Engineer: The target is STAS domain-containing protein, from Nitrospirota, and the binder is an antibody Fv. H: marks its heavy chain and L: its light chain, and each chain is numbered sequentially.
Target sequence: MEETPITSMIPEASILRPLGDLTIFEAAQFHADLLALHQQEGPLHIDLREVTCMDSSCVQLMVAATRSGRVTVQGYSSRIRDKFEQIGFAQFLPTQES
Starting binder, the first template: VH: QVQLQQSGPELVRPGVSVKISCKGSGYTFTLHLMHWVKQSHAESLEWIGVINPGLGITNYNQKFKDKATMTVDISSSTAYLELARLTSEDSAIYYCARRGARINALAYWGQGTLVTVSS VL: DIVMTQTPKFLLVSAGDKVTITCKASQSVSIGLTWYQQKPGQSPKLLIYYASNRYTGVPDRFTGSGYGTDFTFTISTVQAEDLAVYFCQQSLSRPWTFGGGTKVEIK
Every verdict on binding here is a prediction, scored on a modelled interface; neither the structures nor the outcomes are measured.

Engineer: The first candidate pairs H: isoleucine 51 to leucine with L: tyrosine 50 to lysine. In the template, H:Ile51 (CDR-H2) only grazes the target's Phe25, while L:Tyr50 (CDR-L2) lies against Arg17 and Leu19 and its side chain hydrogen-bonds to Arg17's backbone. Does this make a better or a worse binder?

Analyst: A much worse one, by prediction, so the template stays. The model finds no settled placement for either new residue. A likely factor is charge: lysine brings a positive group to a spot beside the target's positive Arg17.

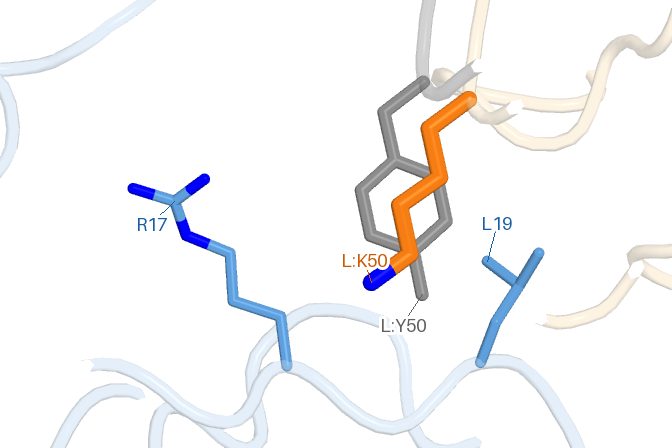
L: tyrosine 50 to lysine, with the old side chain in gray, the new one in orange and the target's Arg17 and Leu19 in blue. Throughout, dashed lines are the polar contacts of just the one model drawn; the text goes by what most predictions agree on, which may be fewer bonds.

Engineer: Next, H: threonine 30 to leucine and H: isoleucine 57 to proline. H:Thr30 (CDR-H1) brushes the target's Ala28, and H:Ile57 (CDR-H2) packs against Phe25. Could these edits cost the binder some of its grip?

Analyst: Yes, the predicted grip loosens, and the template is kept. Neither new residue holds a steady contact, and H:Leu33, H:Val50 and H:Asn52 also lose their packing on Phe25. Proline probably offers less greasy surface than isoleucine to that aromatic ring, though the two edits can't be separated.

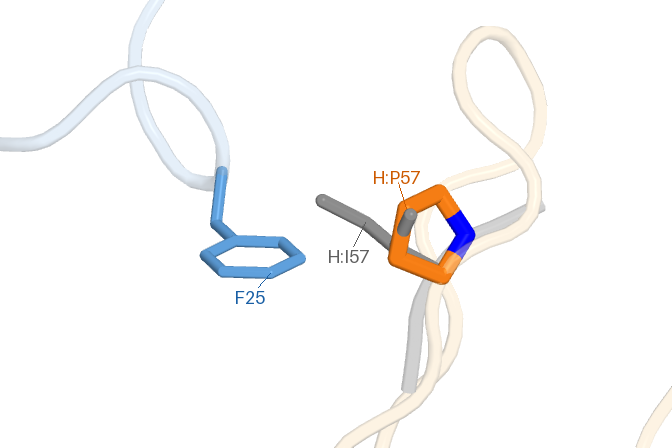
H: isoleucine 57 to proline, shown with the target's Phe25.

Engineer: Imagine a candidate that differs from the template by H: asparagine 52 to serine, H: isoleucine 57 to phenylalanine and L: leucine 92 to aspartate. H:Asn52 (CDR-H2) packs on Phe25 and its side chain hydrogen-bonds to that residue's backbone; H:Ile57 packs there too. L:Leu92 (CDR-L3) lightly touches Leu19, Gly20 and Glu50. How would its affinity compare?

Analyst: Far lower, by prediction; the template stands. No new contacts can be read with confidence. One plausible problem is aspartate, which puts a negative charge near the target's Glu50, but the edits came as a trio.

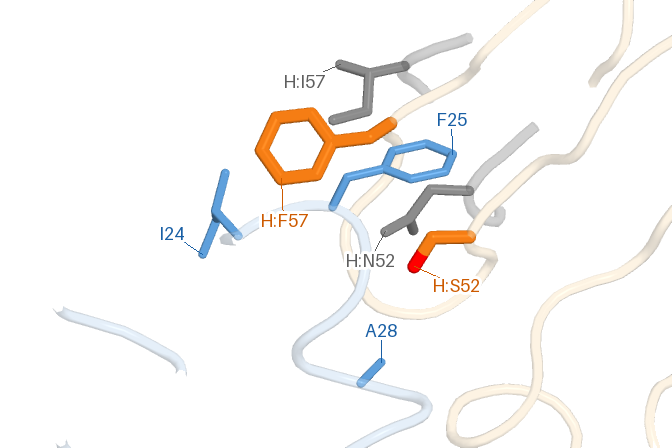
H: isoleucine 57 to phenylalanine and H: asparagine 52 to serine, near the target's Ile24, Phe25 and Ala28.

Engineer: Now H: leucine 31 to serine with L: serine 91 to methionine. H:Leu31 (CDR-H1) skims Ala28 and Gln29, and L:Ser91 (CDR-L3) skims Leu19. Better or worse?

Analyst: Better, by prediction, and this candidate becomes the template. H:Ser31 now forms a backbone-to-backbone hydrogen bond with Gln29, and H:Arg102's side chain gains one to the backbone of Ile15. L:Met91 still only skims Leu19. Small, polar serine may suit this spot beside Gln29 better than greasy leucine, though the edits share the credit.

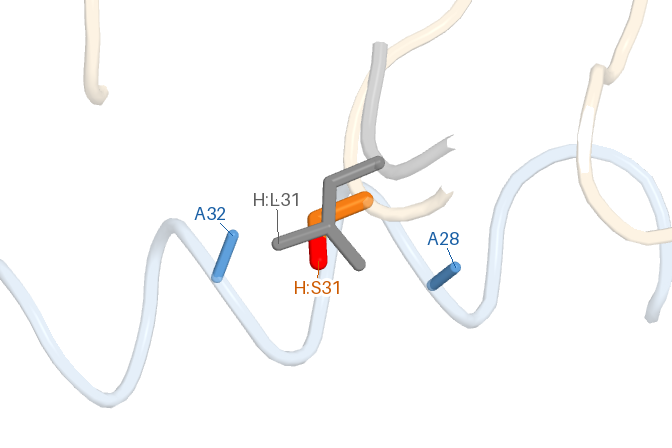
H: leucine 31 to serine, with the target's Ala28 and Ala32.

Engineer: On that new template, take H: arginine 99 to glutamine, H: asparagine 104 to phenylalanine and L: isoleucine 31 to tyrosine. H:Arg99 (CDR-H3) packs on Gln29, hydrogen-bonds to it and forms a salt bridge with Asp33. H:Asn104 (CDR-H3) packs on Leu19, and L:Ile31 (CDR-L1) lightly touches Arg17 and Leu19. Could that cost some grip?

Analyst: A great deal, according to the prediction, so the template is unchanged. The modelled pose is too uncertain to show what replaces those contacts. Neutral glutamine can't form the salt bridge to Asp33, which probably contributes.

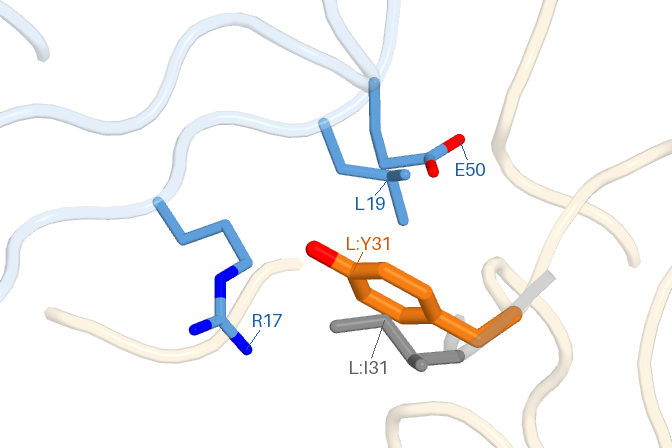
L: isoleucine 31 to tyrosine, with the target's Arg17, Leu19 and Glu50.

Engineer: Suppose the only differences are H: serine 31 to glycine, H: leucine 33 to phenylalanine and H: arginine 102 to lysine. H:Ser31 has its backbone bond to Gln29. H:Leu33 (CDR-H1) packs on Phe25 and Gln29, with a backbone hydrogen bond to Gln29. H:Arg102 (CDR-H3) packs on Ala13, Leu16, Asp33, Ala36 and Leu37; its side chain bonds to the backbones of Ala13 and Ile15, and its own backbone to Asp33. How does affinity compare?

Analyst: It is predicted to be far lower, and the template holds. The new residues have no reliable placement. Lysine keeps arginine's positive charge, so loss of charge is not the explanation; phenylalanine's extra bulk beside Phe25 may be part of it.

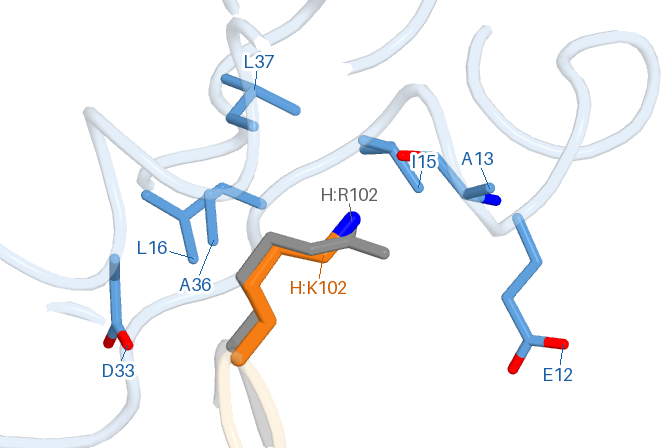
H: arginine 102 to lysine, among the target's Glu12, Ala13, Ile15, Leu16, Asp33, Ala36 and Leu37.

Engineer: The next candidate has H: threonine 30 to serine, H: valine 50 to tyrosine and H: threonine 58 to serine. H:Val50 (CDR-H2) packs on Phe25, H:Thr58 (CDR-H2) grazes the same residue, and H:Thr30 grazes Ala28. A better binder or a worse one?

Analyst: Much worse, as predicted, and it is not carried forward. The model can't place the new side chains with confidence. Tyrosine is far larger than valine and may crowd Phe25; the two serine edits are milder changes, but nothing isolates them.

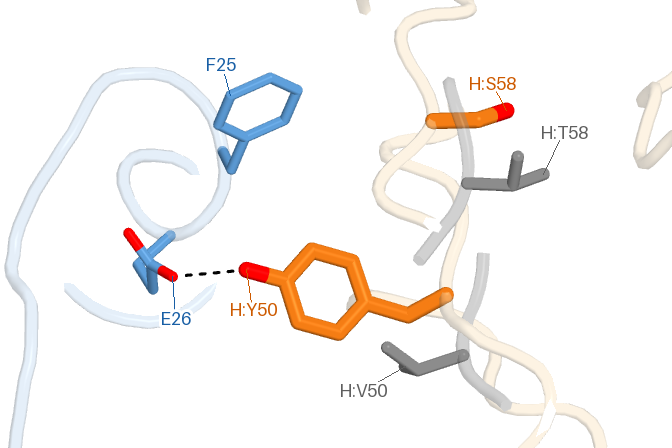
H: valine 50 to tyrosine and H: threonine 58 to serine, with the target's Phe25 and Glu26.

Engineer: Then H: alanine 101 to asparagine, H: asparagine 104 to glutamine and L: tyrosine 49 to histidine. H:Ala101 (CDR-H3) lightly touches Asp33 and Ala36, H:Asn104 packs on Leu19, and L:Tyr49, a framework residue, brushes Glu12. Could these cost the binder grip?

Analyst: No, the predicted grip tightens, and all three edits enter the template. H:Asn101 now packs on Ala36, perhaps because it is larger than alanine. H:Gln104 stays on Leu19 and L:His49 still just brushes Glu12. H:Arg99 loses its hydrogen bond to Gln29, so the contacts explain the gain only in part.

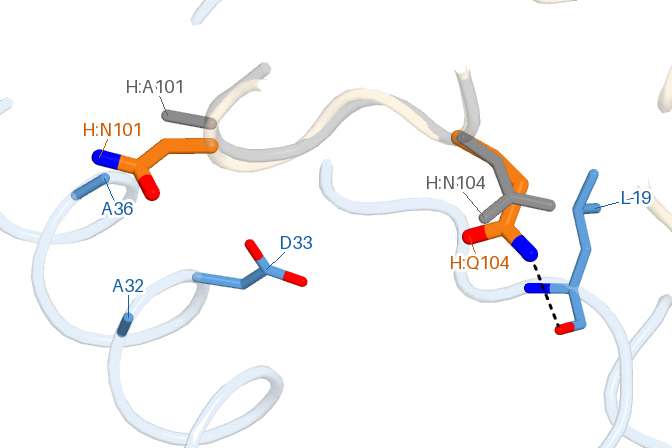
H: alanine 101 to asparagine and H: asparagine 104 to glutamine, with the target's Leu19, Ala32, Asp33 and Ala36.

Engineer: Consider H: serine 31 to leucine, which restores the starting residue, plus H: asparagine 52 to isoleucine. The serine has its backbone bond to Gln29; the asparagine packs on Phe25 and its side chain bonds to that residue's backbone. What happens to affinity?

Analyst: The prediction puts it far below the template, which remains. Neither replacement settles into a dependable pose. Isoleucine's side chain can't hydrogen-bond, so the link to Phe25's backbone can't be kept; that may matter, alongside the change at 31.

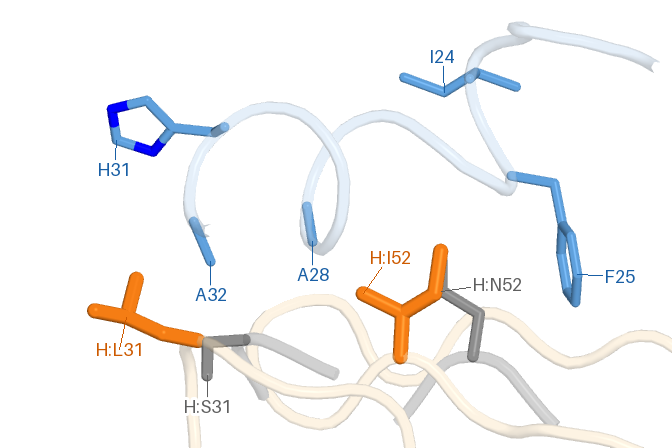
H: asparagine 52 to isoleucine and H: serine 31 to leucine, near the target's Ile24, Phe25, Ala28, His31 and Ala32.

Engineer: What of H: histidine 32 to threonine with H: leucine 33 to glutamine? H:His32 (CDR-H1) lightly touches Gln29 and Ala32. H:Leu33 packs on Phe25 and Gln29 and has its backbone bond to Gln29. Better or worse?

Analyst: Much worse, by prediction, so the template stays put. H:Thr32 packs on Gln29, and H:Gln33 packs on Phe25 while its side chain bonds to Phe25's backbone, but position 33 loses both contacts with Gln29. Polar glutamine is probably a poorer partner than leucine for Phe25's greasy ring, yet the contacts alone don't account for so large a drop.

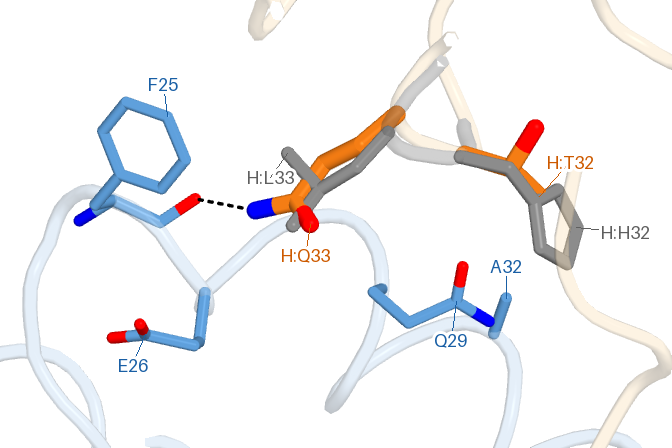
H: leucine 33 to glutamine and H: histidine 32 to threonine, with the target's Phe25, Glu26, Gln29 and Ala32.

Engineer: Next come H: arginine 99 to leucine and L: asparagine 53 to arginine. H:Arg99 packs on Gln29 and pairs with Asp33 in a salt bridge; L:Asn53 (CDR-L2) barely reaches Glu12. Is grip lost?

Analyst: Yes, heavily, in the prediction, and the template is retained. The model gives no trustworthy position for either residue. Leucine has no charge to offer Asp33, a likely part of the loss, though the light-chain edit could contribute.

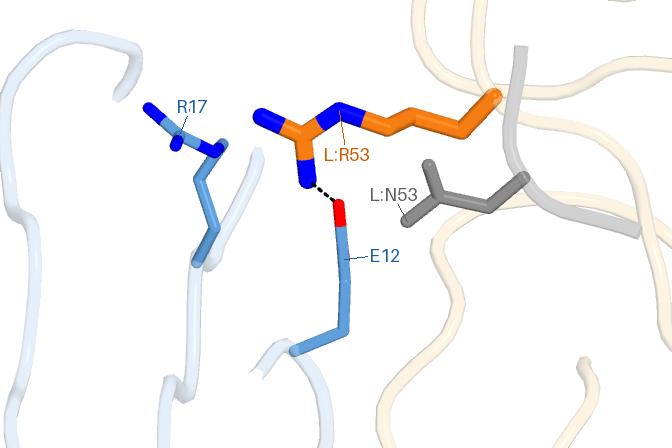
L: asparagine 53 to arginine, with the target's Glu12 and Arg17.

Engineer: Picture the template with only H: glycine 100 to glutamate and L: histidine 49 to tyrosine, the latter a return to the starting residue. H:Gly100 (CDR-H3) grazes Asp33, and L:His49 grazes Glu12. How would affinity compare?

Analyst: Higher than the template's, by prediction, so both edits are carried forward. L:Tyr49 now packs on Glu12, perhaps helped by its larger side chain. H:Glu100 still only grazes Asp33, and H:Arg102 gives up its packing on Asp33 and Ala36, so the contacts leave much of the gain unexplained.

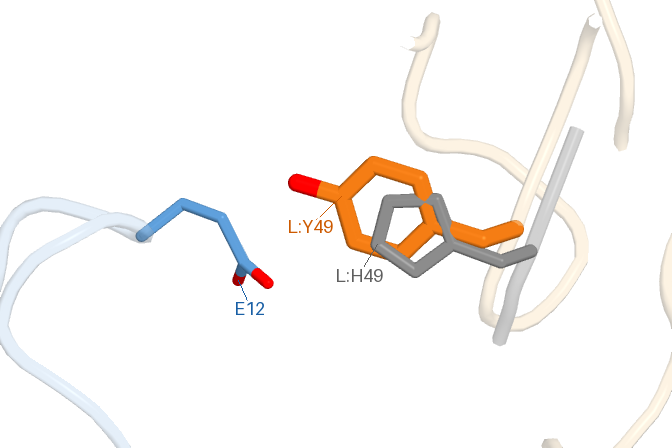
L: histidine 49 to tyrosine, beside the target's Glu12.

Engineer: With that template, try H: arginine 102 to asparagine and L: tyrosine 50 to arginine. H:Arg102 now has a salt bridge with Glu12, side-chain bonds to the backbones of Glu12 and Ile15, packing on Ala13, Leu16 and Leu37, and its own backbone bond to Asp33. L:Tyr50 keeps its original contacts with Arg17 and Leu19. A better or a worse binder?

Analyst: Much worse, by prediction; the template stays. H:Asn102 keeps the bonds to Ile15 and Asp33 and the packing on Leu16, but loses Glu12, Ala13 and Leu37. L:Arg50 gains a salt bridge with Glu12 yet sits near Arg17, a like charge that probably counts against it.

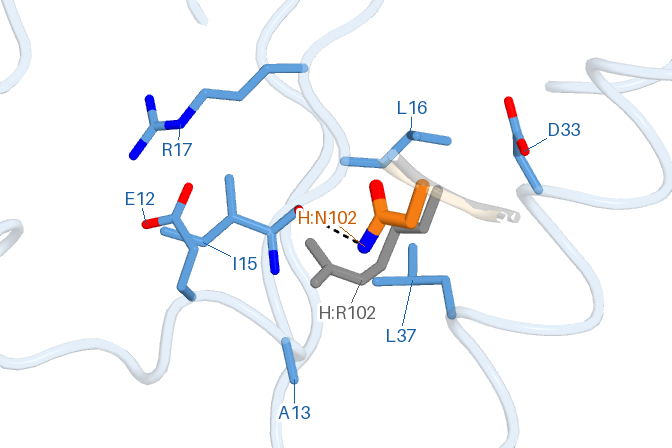
H: arginine 102 to asparagine, with the target's Glu12, Ala13, Ile15, Leu16, Arg17, Asp33 and Leu37.

Engineer: Could H: serine 31 to asparagine and H: leucine 33 to valine cost grip? H:Ser31 now lightly touches Ala28, Gln29 and Ala32, while H:Leu33 packs on Phe25 and Gln29.

Analyst: Yes, the predicted grip loosens badly, and the template is kept. H:Asn31 makes only light contacts, now including His31. H:Val33 merely grazes Phe25 and Gln29, as might be expected of a shorter side chain. H:Val50 and H:Asn52 also come off Phe25, and H:Arg102 loses its salt bridge with Glu12.

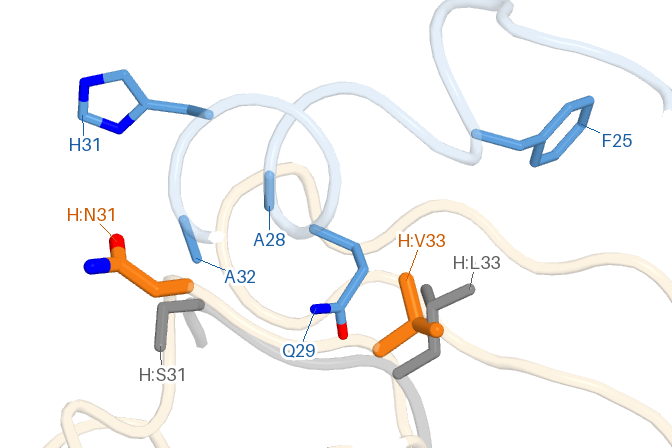
H: serine 31 to asparagine and H: leucine 33 to valine, with the target's Phe25, Ala28, Gln29, His31 and Ala32.

Engineer: Now a version with H: asparagine 52 to tryptophan, L: tyrosine 49 to glycine and L: tyrosine 50 to tryptophan. H:Asn52 packs on Phe25 and bonds to its backbone, L:Tyr49 packs on Glu12, and L:Tyr50 holds Arg17 and Leu19. Where does affinity land?

Analyst: Far below the template, by prediction, so nothing changes. The new contacts can't be read reliably. Glycine has no side chain to cover Glu12, and that may be one cause among three.

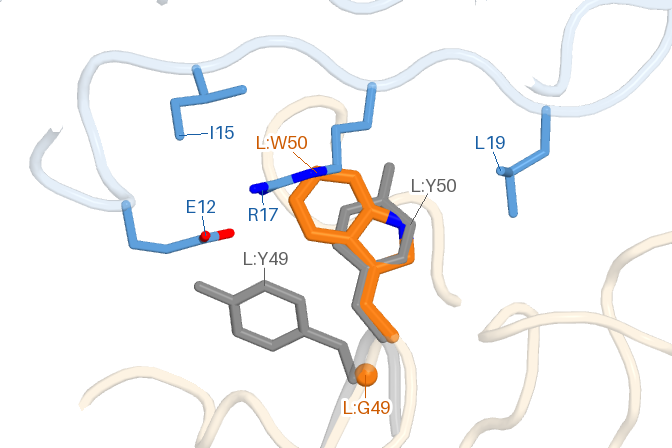
L: tyrosine 50 to tryptophan and L: tyrosine 49 to glycine, laid onto the earlier design's pose, with the target's Glu12, Ile15, Arg17 and Leu19.

Engineer: How about H: asparagine 59 to glutamate, H: asparagine 101 to aspartate and L: asparagine 53 to threonine? H:Asn59 (CDR-H2) packs on Phe25, H:Asn101 on Ala36 and L:Asn53 on Glu12. Better or worse?

Analyst: Neither; the prediction is comparable, and the template is left as it is. H:Glu59 and L:Thr53 keep their predecessors' packing. H:Asp101 swaps Ala36 for Ala32 and hydrogen-bonds to Gln29, but sits near Asp33, so like-charge repulsion may offset the new bond. H:His32 also gains packing on Ala32.

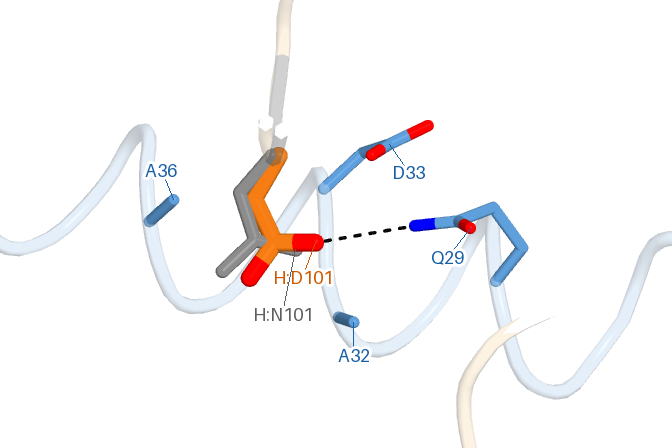
H: asparagine 101 to aspartate, with the target's Gln29, Ala32, Asp33 and Ala36.

Engineer: And H: isoleucine 51 to leucine, H: arginine 102 to glutamine and L: serine 30 to lysine? H:Ile51 grazes Phe25, H:Arg102 has its full set of contacts around Glu12, Ile15 and Asp33, and L:Ser30 (CDR-L1) packs on Glu50 and hydrogen-bonds to it. Is there a cost in grip?

Analyst: A large one, by prediction, and the template stands. H:Gln102 keeps its backbone bond to Asp33 and packs on Leu16, Asp33, Ala36 and Leu37, but its neutral side chain can't form the salt bridge to Glu12, a probable weakness. L:Lys30 still packs on Glu50 without the hydrogen bond. L:Ile31 gains packing on Glu50, and L:Asn53 a hydrogen bond to Glu12.

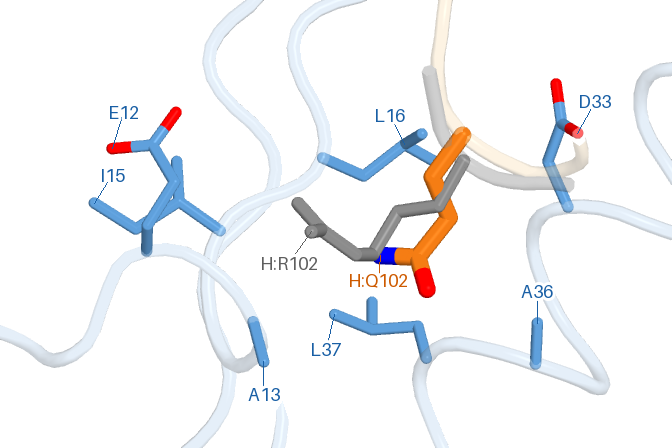
H: arginine 102 to glutamine, with the target's Glu12, Ala13, Ile15, Leu16, Asp33, Ala36 and Leu37.

Engineer: Which design ends up best?

Analyst: The template formed by the glutamate 100 and tyrosine 49 edits, predicted to bind far better than the start. It differs from the start by H:Ser31, H:Glu100, H:Asn101, H:Gln104 and L:Met91.
Final binder: VH: QVQLQQSGPELVRPGVSVKISCKGSGYTFTSHLMHWVKQSHAESLEWIGVINPGLGITNYNQKFKDKATMTVDISSSTAYLELARLTSEDSAIYYCARRENRIQALAYWGQGTLVTVSS VL: DIVMTQTPKFLLVSAGDKVTITCKASQSVSIGLTWYQQKPGQSPKLLIYYASNRYTGVPDRFTGSGYGTDFTFTISTVQAEDLAVYFCQQMLSRPWTFGGGTKVEIK

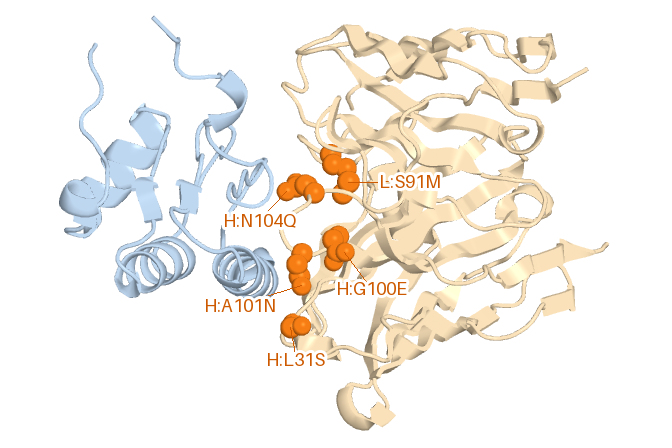
The whole final complex, with the target in pale blue, the binder in pale orange and the side chains that differ from the start as orange spheres.

Engineer: What does this target want from a binder?

Analyst: The predictions favor a snug, mostly greasy cradle for the target's Phe25: H:Leu33, H:Val50 and H:Ile57, with H:Asn52 adding a side-chain bond to its backbone. Every replacement tried at these four positions sits in a losing candidate, whether larger, smaller or more polar, though always alongside other edits. H:Asn59 looks more tolerant, since glutamate there appears in the comparable candidate.

Around that center, charge matters. H:Arg99 faces Asp33 and H:Arg102 reaches Glu12; no substitute tried for either holds up, not even lysine at 102. L:Tyr50 suits Arg17 and Leu19, where positive side chains look risky and tryptophan fares no better. L:Ser30 bonds to Glu50, and L:Arg94 forms a salt bridge with Glu26, though no edit tests that one.

At the edges, the predictions favor a small polar serine at H:31, asparagine or aspartate at H:101, glutamine on Leu19 at H:104, and tyrosine on Glu12 at L:49. These preferences come from grouped edits, so each is a lead to test singly, not a settled rule.